Stepwise mutation of a nanobody against an Asn/Gln amidotransferase domain-containing protein: supplementary note

The surface covered by the nanobody is built mostly from helices, with a loop and the chain's first residue at its edge. It is mixed in character: lysines stand beside small glycines and an alanine, and between them lie greasy patches and a few polar side chains able to hydrogen-bond. It belongs to an Asn/Gln amidotransferase domain-containing protein from Mesangiospermae, and the sequence used may be only one domain of that protein.

Target sequence: MIVDPVEIEKWVEKVLSENPKQLEQYRGGKTKLQGYFAGQVMKLSKGKANPGLLNKILLEKLNAKS

Starting nanobody sequence: EVQLVESGGGVVQPGGSLRLSCAASGSTDGMIPMAWYRQAPGKQRELVALIFSDGDTDSADSVKGRFTISRVNAKDTVYLQMNSLRPEDTALYYCYMLILKGGNLLPYWGQGTLVTVSS

Here is the predicted structure of the unmutated complex.
């Protein structure tokens, strides 16, 4: 498992930048999309991203203002 | 309270096939990624295949074209169809689900099912 927050942050940012419609839907109230984004990060990391750290970083980015 | 139950492991000859299954007990919020990992003796656990809630999949290069992951959304069940098995596929295979509960992504692992490929 990868525990480096810098690598996981890069993956999260890439996933969010590539999925702007889903990000807009999440911020509009579709909070189940958190699982969708987590899945995309796991796909990009080939299953190596640490799930707890992934979730922490994902929530930080999902709830940030632009 | 979520428990993962694997089945389908066994001993097969090279070139043979097995189908692994894994079912979650308990409720999930949906939209979860499901996966199979494996750990061969003396090696680190490695990802074999992932499936996402939209049905999209990814798999390790070493198993592409031979292993197929699938899911039944209504049952929180994931399958791994393993064809053209080789001795290097011998490993303990683990079911994995990343389940969203109350805003937390929680990893769940099965106990593992042993696959042995030998002549």
């Amino acid at each position: 498992m990868i525990v480096d927050p810098v690598e996981i942050e890069k993956w999260v940012e890439k996933v969010l930048s590539e999925n702007p419609k889903q990000l807009e839907q999440y911020r509009g109230g579709k909070t189940k999309l958190q699982g969708y984004f987590a899945g995309q990060v796991m796909k990009l990391s080939k299953g190596k991203a640490n799930p707890g750290l992934l979730n922490k970083i994902l929530l930080e980015k999902l709830n940030a203002k632009s | 309270e979520v428990q993962l139950v694997e089945s389908g492991g066994g001993v097969v000859q090279p070139g043979g096939s097995l189908r692994l299954s894994c079912a979650a007990s308990g409720s999930t919020d949906g939209m979860i990624p499901m996966a199979w990992y494996r750990q061969a003796p003396g090696k680190q656990r490695e990802l074999v295949a992932l499936i996402f809630s939209d049905g999209d999949t990814d798999s390790a290069d070493s198993v592409k074209g031979r292993f197929t992951i699938s899911r039944v959304n209504a049952k929180d069940t994931v399958y791994l169809q393993m064809n053209s098995l080789r001795p290097e596929d011998t490993a303990l295979y683990y079911c994995y689900m990343l389940i969203l509960k109350g805003g937390n992504l929680l990893p769940y692992w099965g106990q593992g099912t042993l696959v042995t490929v030998s002549s």

On the target, the helical part of the site comprises K32, Q34, G35, Y36, A38, G39, Q40, M42, K43, P51, L54, N55 and L59, and the loop part M1, K46 and G47. All structures here are computed, and each change in binding reflects the interface score that a structure prediction model gave the variant; nothing was measured. Each step altered the template, meaning the best-ranked design so far. For the starting nanobody the model gave no pose reliable enough to assign contacts.

The first step was D58N, in CDR2. What D58 touched could not be read, for want of a reliable pose. The mutation brought a predicted gain, and D58N became the template. In the new pose the binder's N58 only grazed the target's K46. That light contact does not explain the gain, particularly as an aspartate would be expected to suit a lysine at least as well.

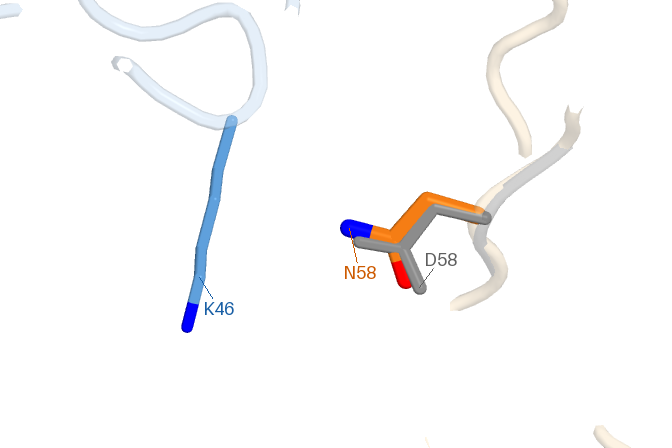
Close-up of D58N near target residue K46, with the old binder laid onto the new pose; the old side chain is gray, the new one orange and the target's residues blue. In every panel, a dashed line is a polar contact in that particular model; the description keeps to bonds found in a majority of the models.

Step 2 tested L98R in CDR3. In the template, the binder's L98 lay against the target's P51, a contact between two greasy side chains. L98R was far inferior by the score, and the template stood. No dependable pose came with it, so R98 has no contacts to describe. The likely reason is that arginine puts a long, charged group where a greasy one had been.

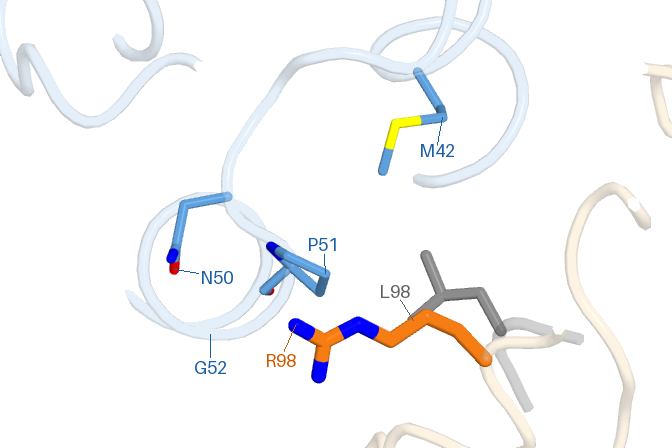
Close-up of L98R, laid onto the earlier design's pose, with target residues M42, N50, P51 and G52.

Step 3 paired I32W in CDR1 with D56W in CDR2. The binder's I32 rested on the target's G35, while D56 lay along K43 and formed a salt bridge with it. The pair ranked worse than the template, which was kept. Neither tryptophan could be placed with confidence. Tryptophan carries no charge, so W56 could not have kept the salt bridge, but the loss cannot be assigned to one mutation.

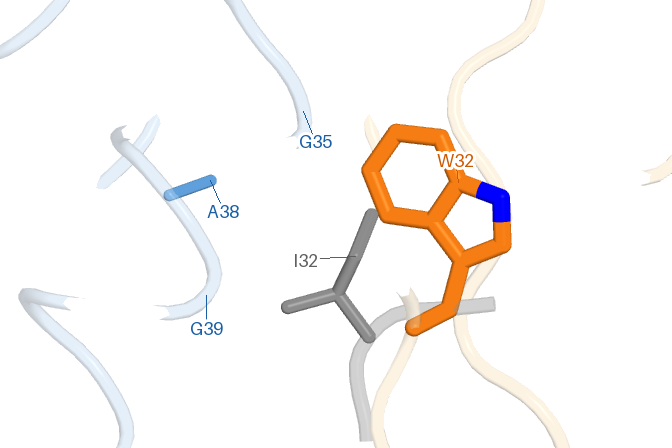
Close-up of I32W with target residues G35, A38 and G39.

Step 4 was G103L, in CDR3. G103 met the target through its backbone, which hydrogen-bonded to Q34 and N55. The score hardly moved, and the template remained as it was. L103 kept both backbone hydrogen bonds, which probably explains the similar ranking: the contact at this position did not depend on the side chain.

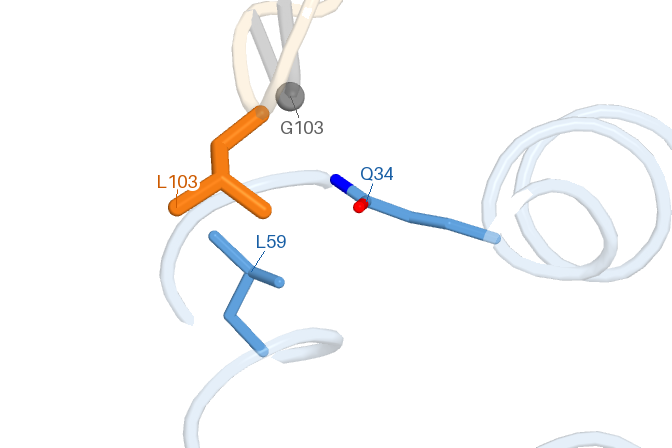
Close-up of G103L with target residues Q34 and L59.

Step 5 combined G103L with L105Q, also in CDR3. G103 made the backbone hydrogen bonds just described, and the binder's L105 sat against the target's N55. This double mutant was predicted to weaken binding and was not carried forward. Its pose was too uncertain to give contacts. Since G103L alone had been neutral, the loss probably came from L105Q, which exchanges a greasy side chain for a polar one.

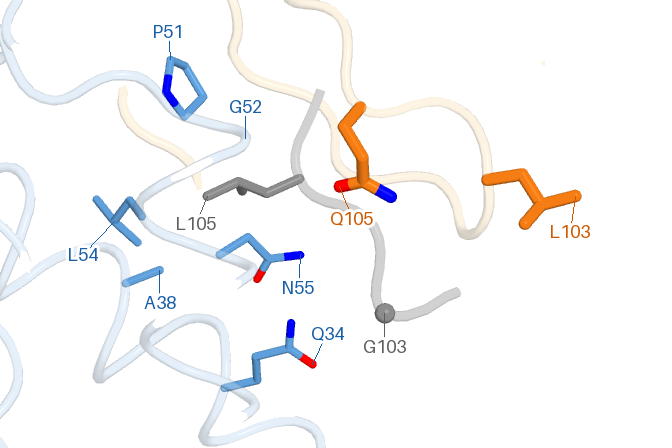
Close-up of L105Q and G103L, laid onto the earlier design's pose, with target residues Q34, A38, P51, G52, L54 and N55.

Step 6 changed two CDR3 leucines, as L100M + L105F. L100 lay against the target's Q34 and L105 against N55. By the score the variant was inferior, so the template did not change. The model offered no trustworthy pose. Both new side chains are still greasy, so lost greasiness is an unlikely cause; a poorer fit in size or shape is possible, at either position.

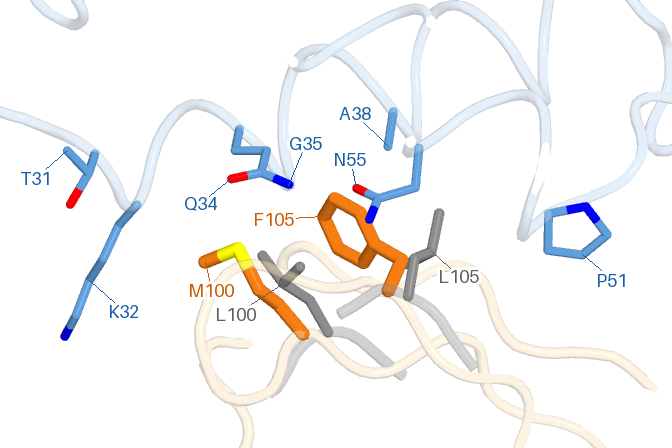
Close-up of L105F and L100M with target residues T31, K32, Q34, G35, A38, P51 and N55.

Step 7 returned to the first of those positions with L100H alone. The template's L100 still rested on Q34 of the target. A predicted loss followed, and the template was retained. H100 could not be located reliably. Histidine is more polar than leucine, and this position may need a greasy side chain even though its neighbour on the target is a glutamine.

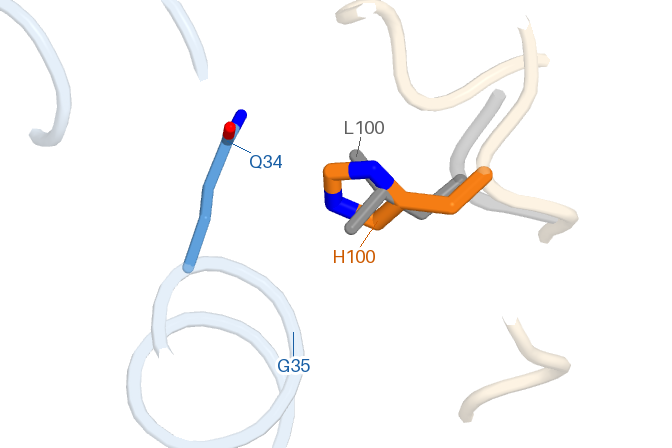
Close-up of L100H, laid onto the earlier design's pose, with target residues Q34 and G35.

Step 8 brought together F52Y in CDR2 and L98Y + L105M in CDR3. The binder's F52 covered the target's M42 and K43, L98 touched P51, and L105 touched N55. The triple mutant ranked worse, leaving the template in place. Its contacts could not be read. Two of the three mutations add a hydroxyl group to a greasy contact, a plausible cost, but the step does not show which mutation mattered.

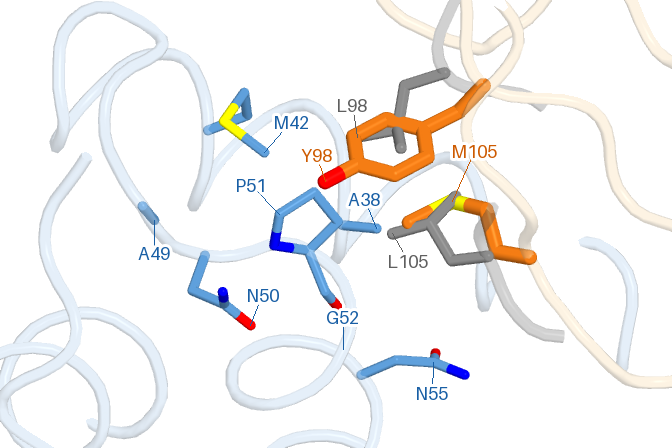
Close-up of L105M and L98Y, laid onto the earlier design's pose, with target residues A38, M42, A49, N50, P51, G52 and N55.

Step 9 joined L50T in CDR2 to L105Y in CDR3. L50 made only slight contact with the target's G47, whereas L105 lay firmly against N55. Binding was predicted to weaken greatly, and the template was kept. Again no pose could be relied on. Threonine is smaller and less greasy than leucine, and tyrosine is bulkier and carries a hydroxyl; either change could have contributed.

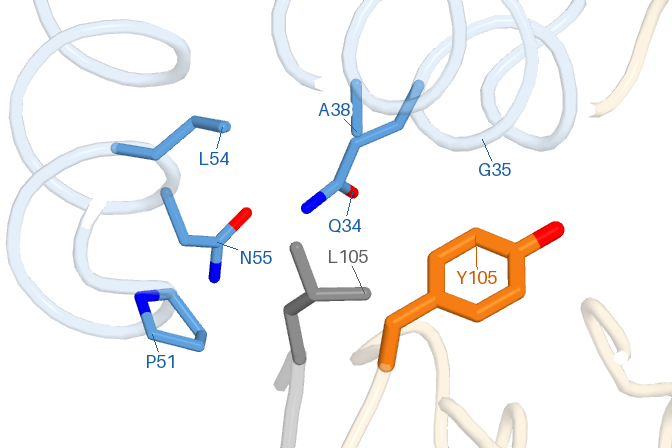
Close-up of L105Y, laid onto the earlier design's pose, with target residues Q34, G35, A38, P51, L54 and N55.

Step 10 set M31Y, in CDR1, beside G103L. M31 had no lasting contact with the target, and G103 held Q34 and N55 through its backbone. The pair was superior by the score and became the new template. Y31 likewise found no lasting contact, and L103 preserved the backbone hydrogen bonds. G103L alone had been neutral, so the gain depended on M31Y, alone or in combination, but the contacts do not show how.

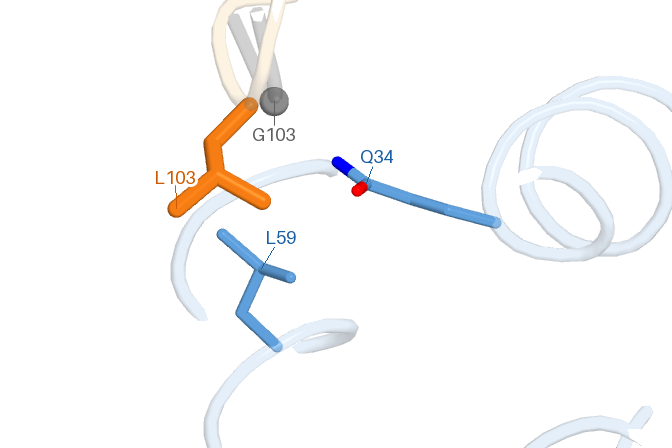
Close-up of G103L with target residues Q34 and L59.

Step 11 applied D29E + Y31E in CDR1 and L103G in CDR3. The binder's D29 brushed the target's K32, Y31 touched nothing steadily, and L103 made its two backbone hydrogen bonds. The variant ranked far worse, and the template was unchanged. The whole pose shifted: E29 still grazed K32, E31 came lightly against G35 and Y36, G103 kept only the bond to Q34, and the binder's I32 left G35. The new charge at position 31, beside two uncharged residues, may have contributed, but the three mutations cannot be separated.

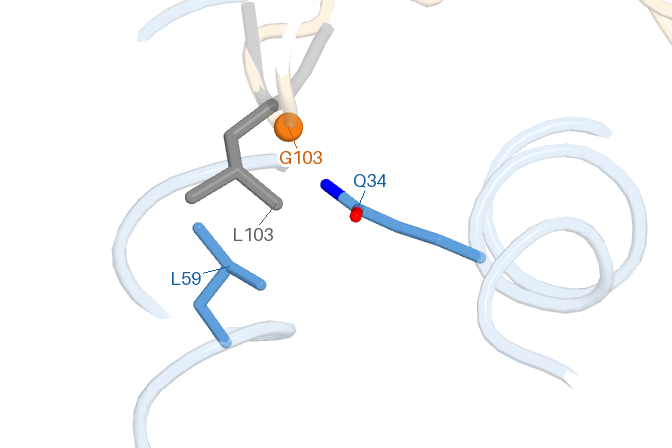
Close-up of L103G with target residues Q34 and L59.

Step 12 combined D29E + P33F in CDR1 with K101R in CDR3. D29 grazed the target's K32, while P33 and K101 had no steady contact. A large predicted gain resulted, and the triple mutant became the template. F33 now lay against the target's M42 and G47, and the binder's L105 also reached A38. E29 and R101 made no steady contact. The broad, greasy phenylalanine is the likeliest contributor, although P33F was not tested alone.

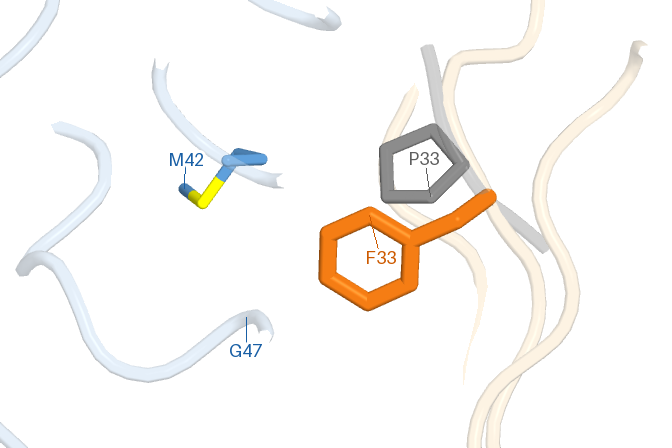
Close-up of P33F with target residues M42 and G47.

Step 13 was F52Q, in CDR2. F52 covered M42 and K43 of the target. The mutation was predicted to weaken binding, and the template stayed. Q52 made only faint contact with G39, Q40 and K43. Nearby, D54 lost its salt bridge with K43, D56 moved off K43, and L98 left M42, although F33 gained G39 and Y37 gained G47, with a hydrogen bond to its backbone. Glutamine is polar and lacks the aromatic face that had covered the methionine, which probably explains the loss.

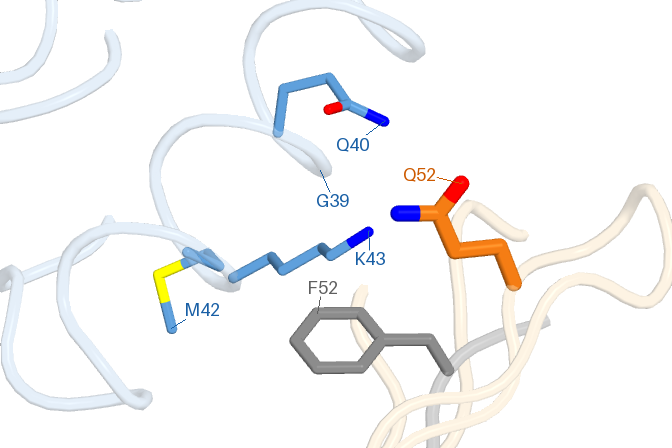
Close-up of F52Q with target residues G39, Q40, M42 and K43.

Step 14 tried L103F in CDR3. L103 was held by its backbone hydrogen bonds to the target's Q34 and N55. The ranking was essentially unchanged, so the mutation was not adopted. F103 kept both bonds and also rested on L59. That extra greasy contact brought no clear predicted benefit, perhaps because the backbone bonds matter more here.

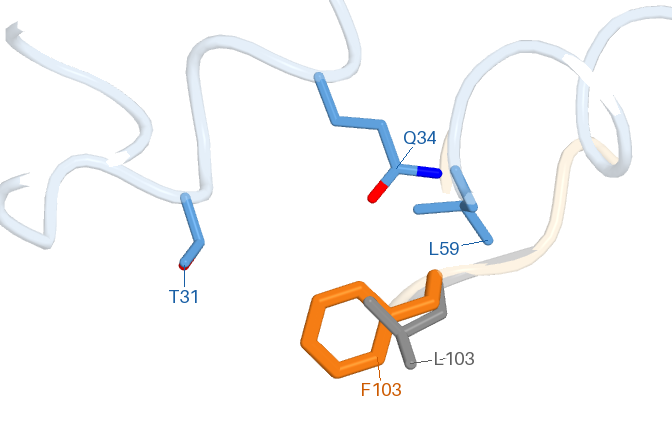
Close-up of L103F with target residues T31, Q34 and L59.

Step 15 was D54Y, in CDR2. D54 formed a salt bridge with the target's K43. The mutant ranked better and became the template. Y54 lay against the target's Y36 and hydrogen-bonded to Q40. F33 reached G39, and Y37 rested on G47 and hydrogen-bonded to its backbone. In exchange, F52 left M42 and D56 lost its contacts with K43, salt bridge included. An aromatic ring suits a tyrosine neighbour, and that contact may have outweighed the lost charge pairing.

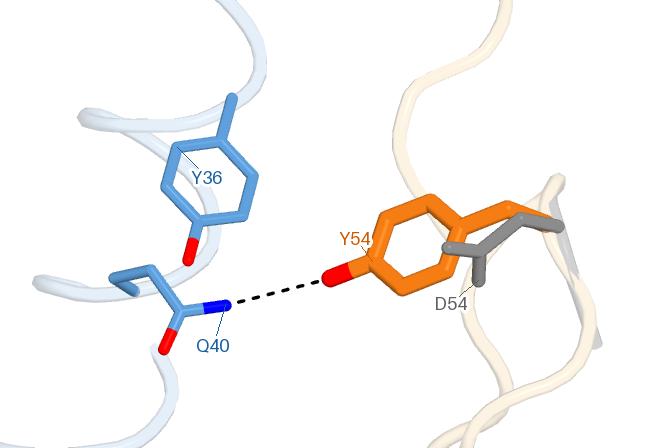
Close-up of D54Y with target residues Y36 and Q40, with the old binder laid onto the new pose.

Step 16 changed the same CDR3 loop with L103P. In this template L103 touched the target's L59 as well as making its backbone hydrogen bonds to Q34 and N55. The score showed no real difference, and L103 was retained. P103 kept both hydrogen bonds but lost L59. As in the earlier single mutations here, the preserved backbone bonds probably account for the steady ranking.

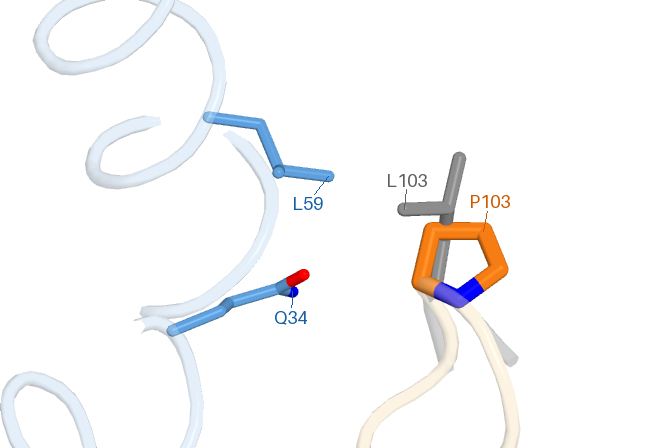
Close-up of L103P with target residues Q34 and L59.

Step 17 joined I32Y in CDR1 to N58W in CDR2. The binder's I32 rested on the target's G35, and N58 on K43. The pair was far inferior by the score and was dropped. Y32 gained contact with the target's K32, including a hydrogen bond to its backbone, and still touched G35; W58 stayed on K43. Elsewhere, Y54 lost its hydrogen bond to Q40, and L105 came away from L54. The larger side chains may have pushed these neighbours aside, but which one did so is unknown.

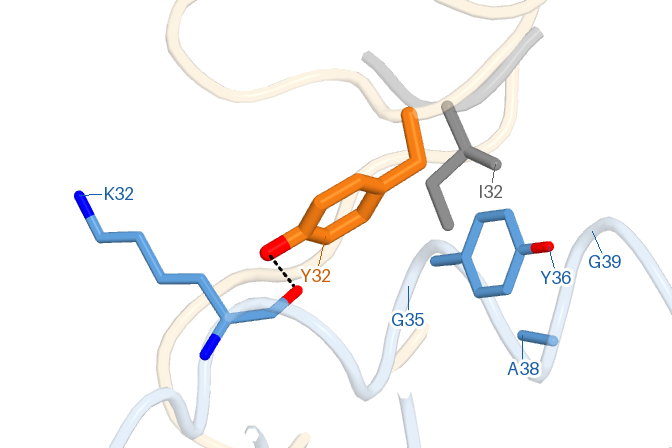
Close-up of I32Y with target residues K32, G35, Y36, A38 and G39.

Step 18 grouped F33Y in CDR1 with G102D + L103G in CDR3. F33 lay on the target's G39 and M42, G102 just reached Q34, and L103 combined its backbone hydrogen bonds with contact to L59. The group brought a predicted loss, and the template was kept. Y33 held the same neighbours, D102 touched nothing steadily, and G103 kept its hydrogen bonds but not L59. Losing L59 had been harmless in L103P, so the contacts leave this result largely unexplained.

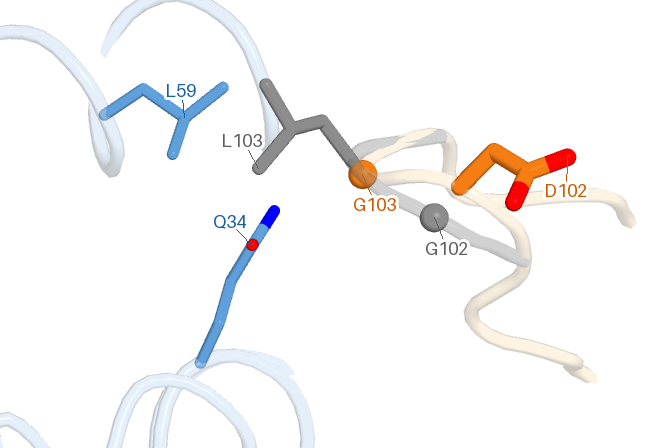
Close-up of L103G and G102D with target residues Q34 and L59.

Step 19 paired Y54W in CDR2 with L98K in CDR3. Y54 rested on the target's Y36 and hydrogen-bonded to Q40, and L98 lay against P51. The pair ranked far worse, and the template remained. No reliable pose was obtained. L98K again placed a charge at a greasy contact, as L98R had done, and probably contributed; the effect of Y54W remains unknown.

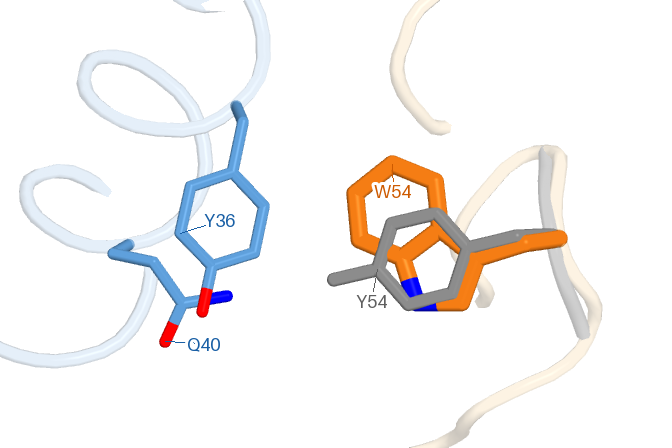
Close-up of Y54W, laid onto the earlier design's pose, with target residues Y36 and Q40.

The best design overall was therefore the template from step 15, which carries D29E, M31Y, P33F, D54Y, D58N, K101R and G103L. It ranks far better than the starting nanobody, and its predicted interface is confident.

Final nanobody sequence: EVQLVESGGGVVQPGGSLRLSCAASGSTEGYIFMAWYRQAPGKQRELVALIFSYGDTNSADSVKGRFTISRVNAKDTVYLQMNSLRPEDTALYYCYMLILRGLNLLPYWGQGTLVTVSS

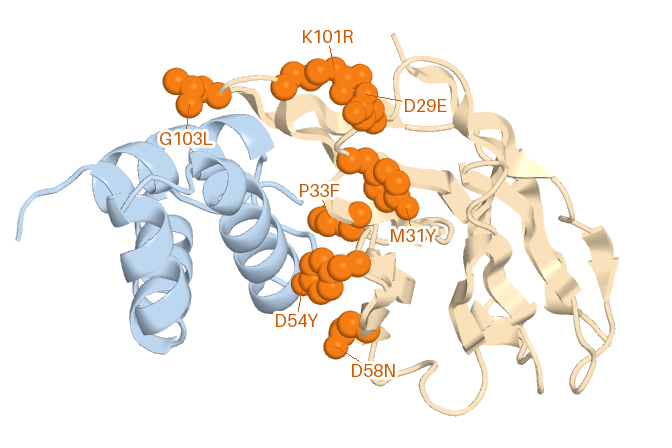
The whole final complex, with the target in pale blue, the binder in pale orange and the side chains that differ from the start as orange spheres.

Taken together, the predictions favor a binder that meets this target with greasy and aromatic side chains, supported by a few hydrogen bonds. In CDR3, position 98 wants a greasy side chain such as leucine against the target's P51, and the predictions advise against a positive charge there. Leucine is also favored at 100, beside Q34, and at 105, against A38, L54 and N55. Every replacement tried at these two positions ranked worse, though some were tested only in company. Position 103 works through its backbone, bonded to Q34 and N55: glycine, leucine, phenylalanine and proline ranked alike when exchanged singly.

In CDR1 and CDR2, aromatic residues are favored at 33, against G39 and M42, and at 52, over G39 and K43, where glutamine fell short. Tyrosine at 54 suits Y36 and Q40 better than aspartate did, so pairing a charge with K43 is not essential there. Isoleucine at 32, on G35, and asparagine at 58, on K43, are the safer choices, since larger side chains at both appeared only in losing combinations. The framework contacts of Y37, L47 and W109 with M1, K46 and G47 were never varied, so their importance remains untested.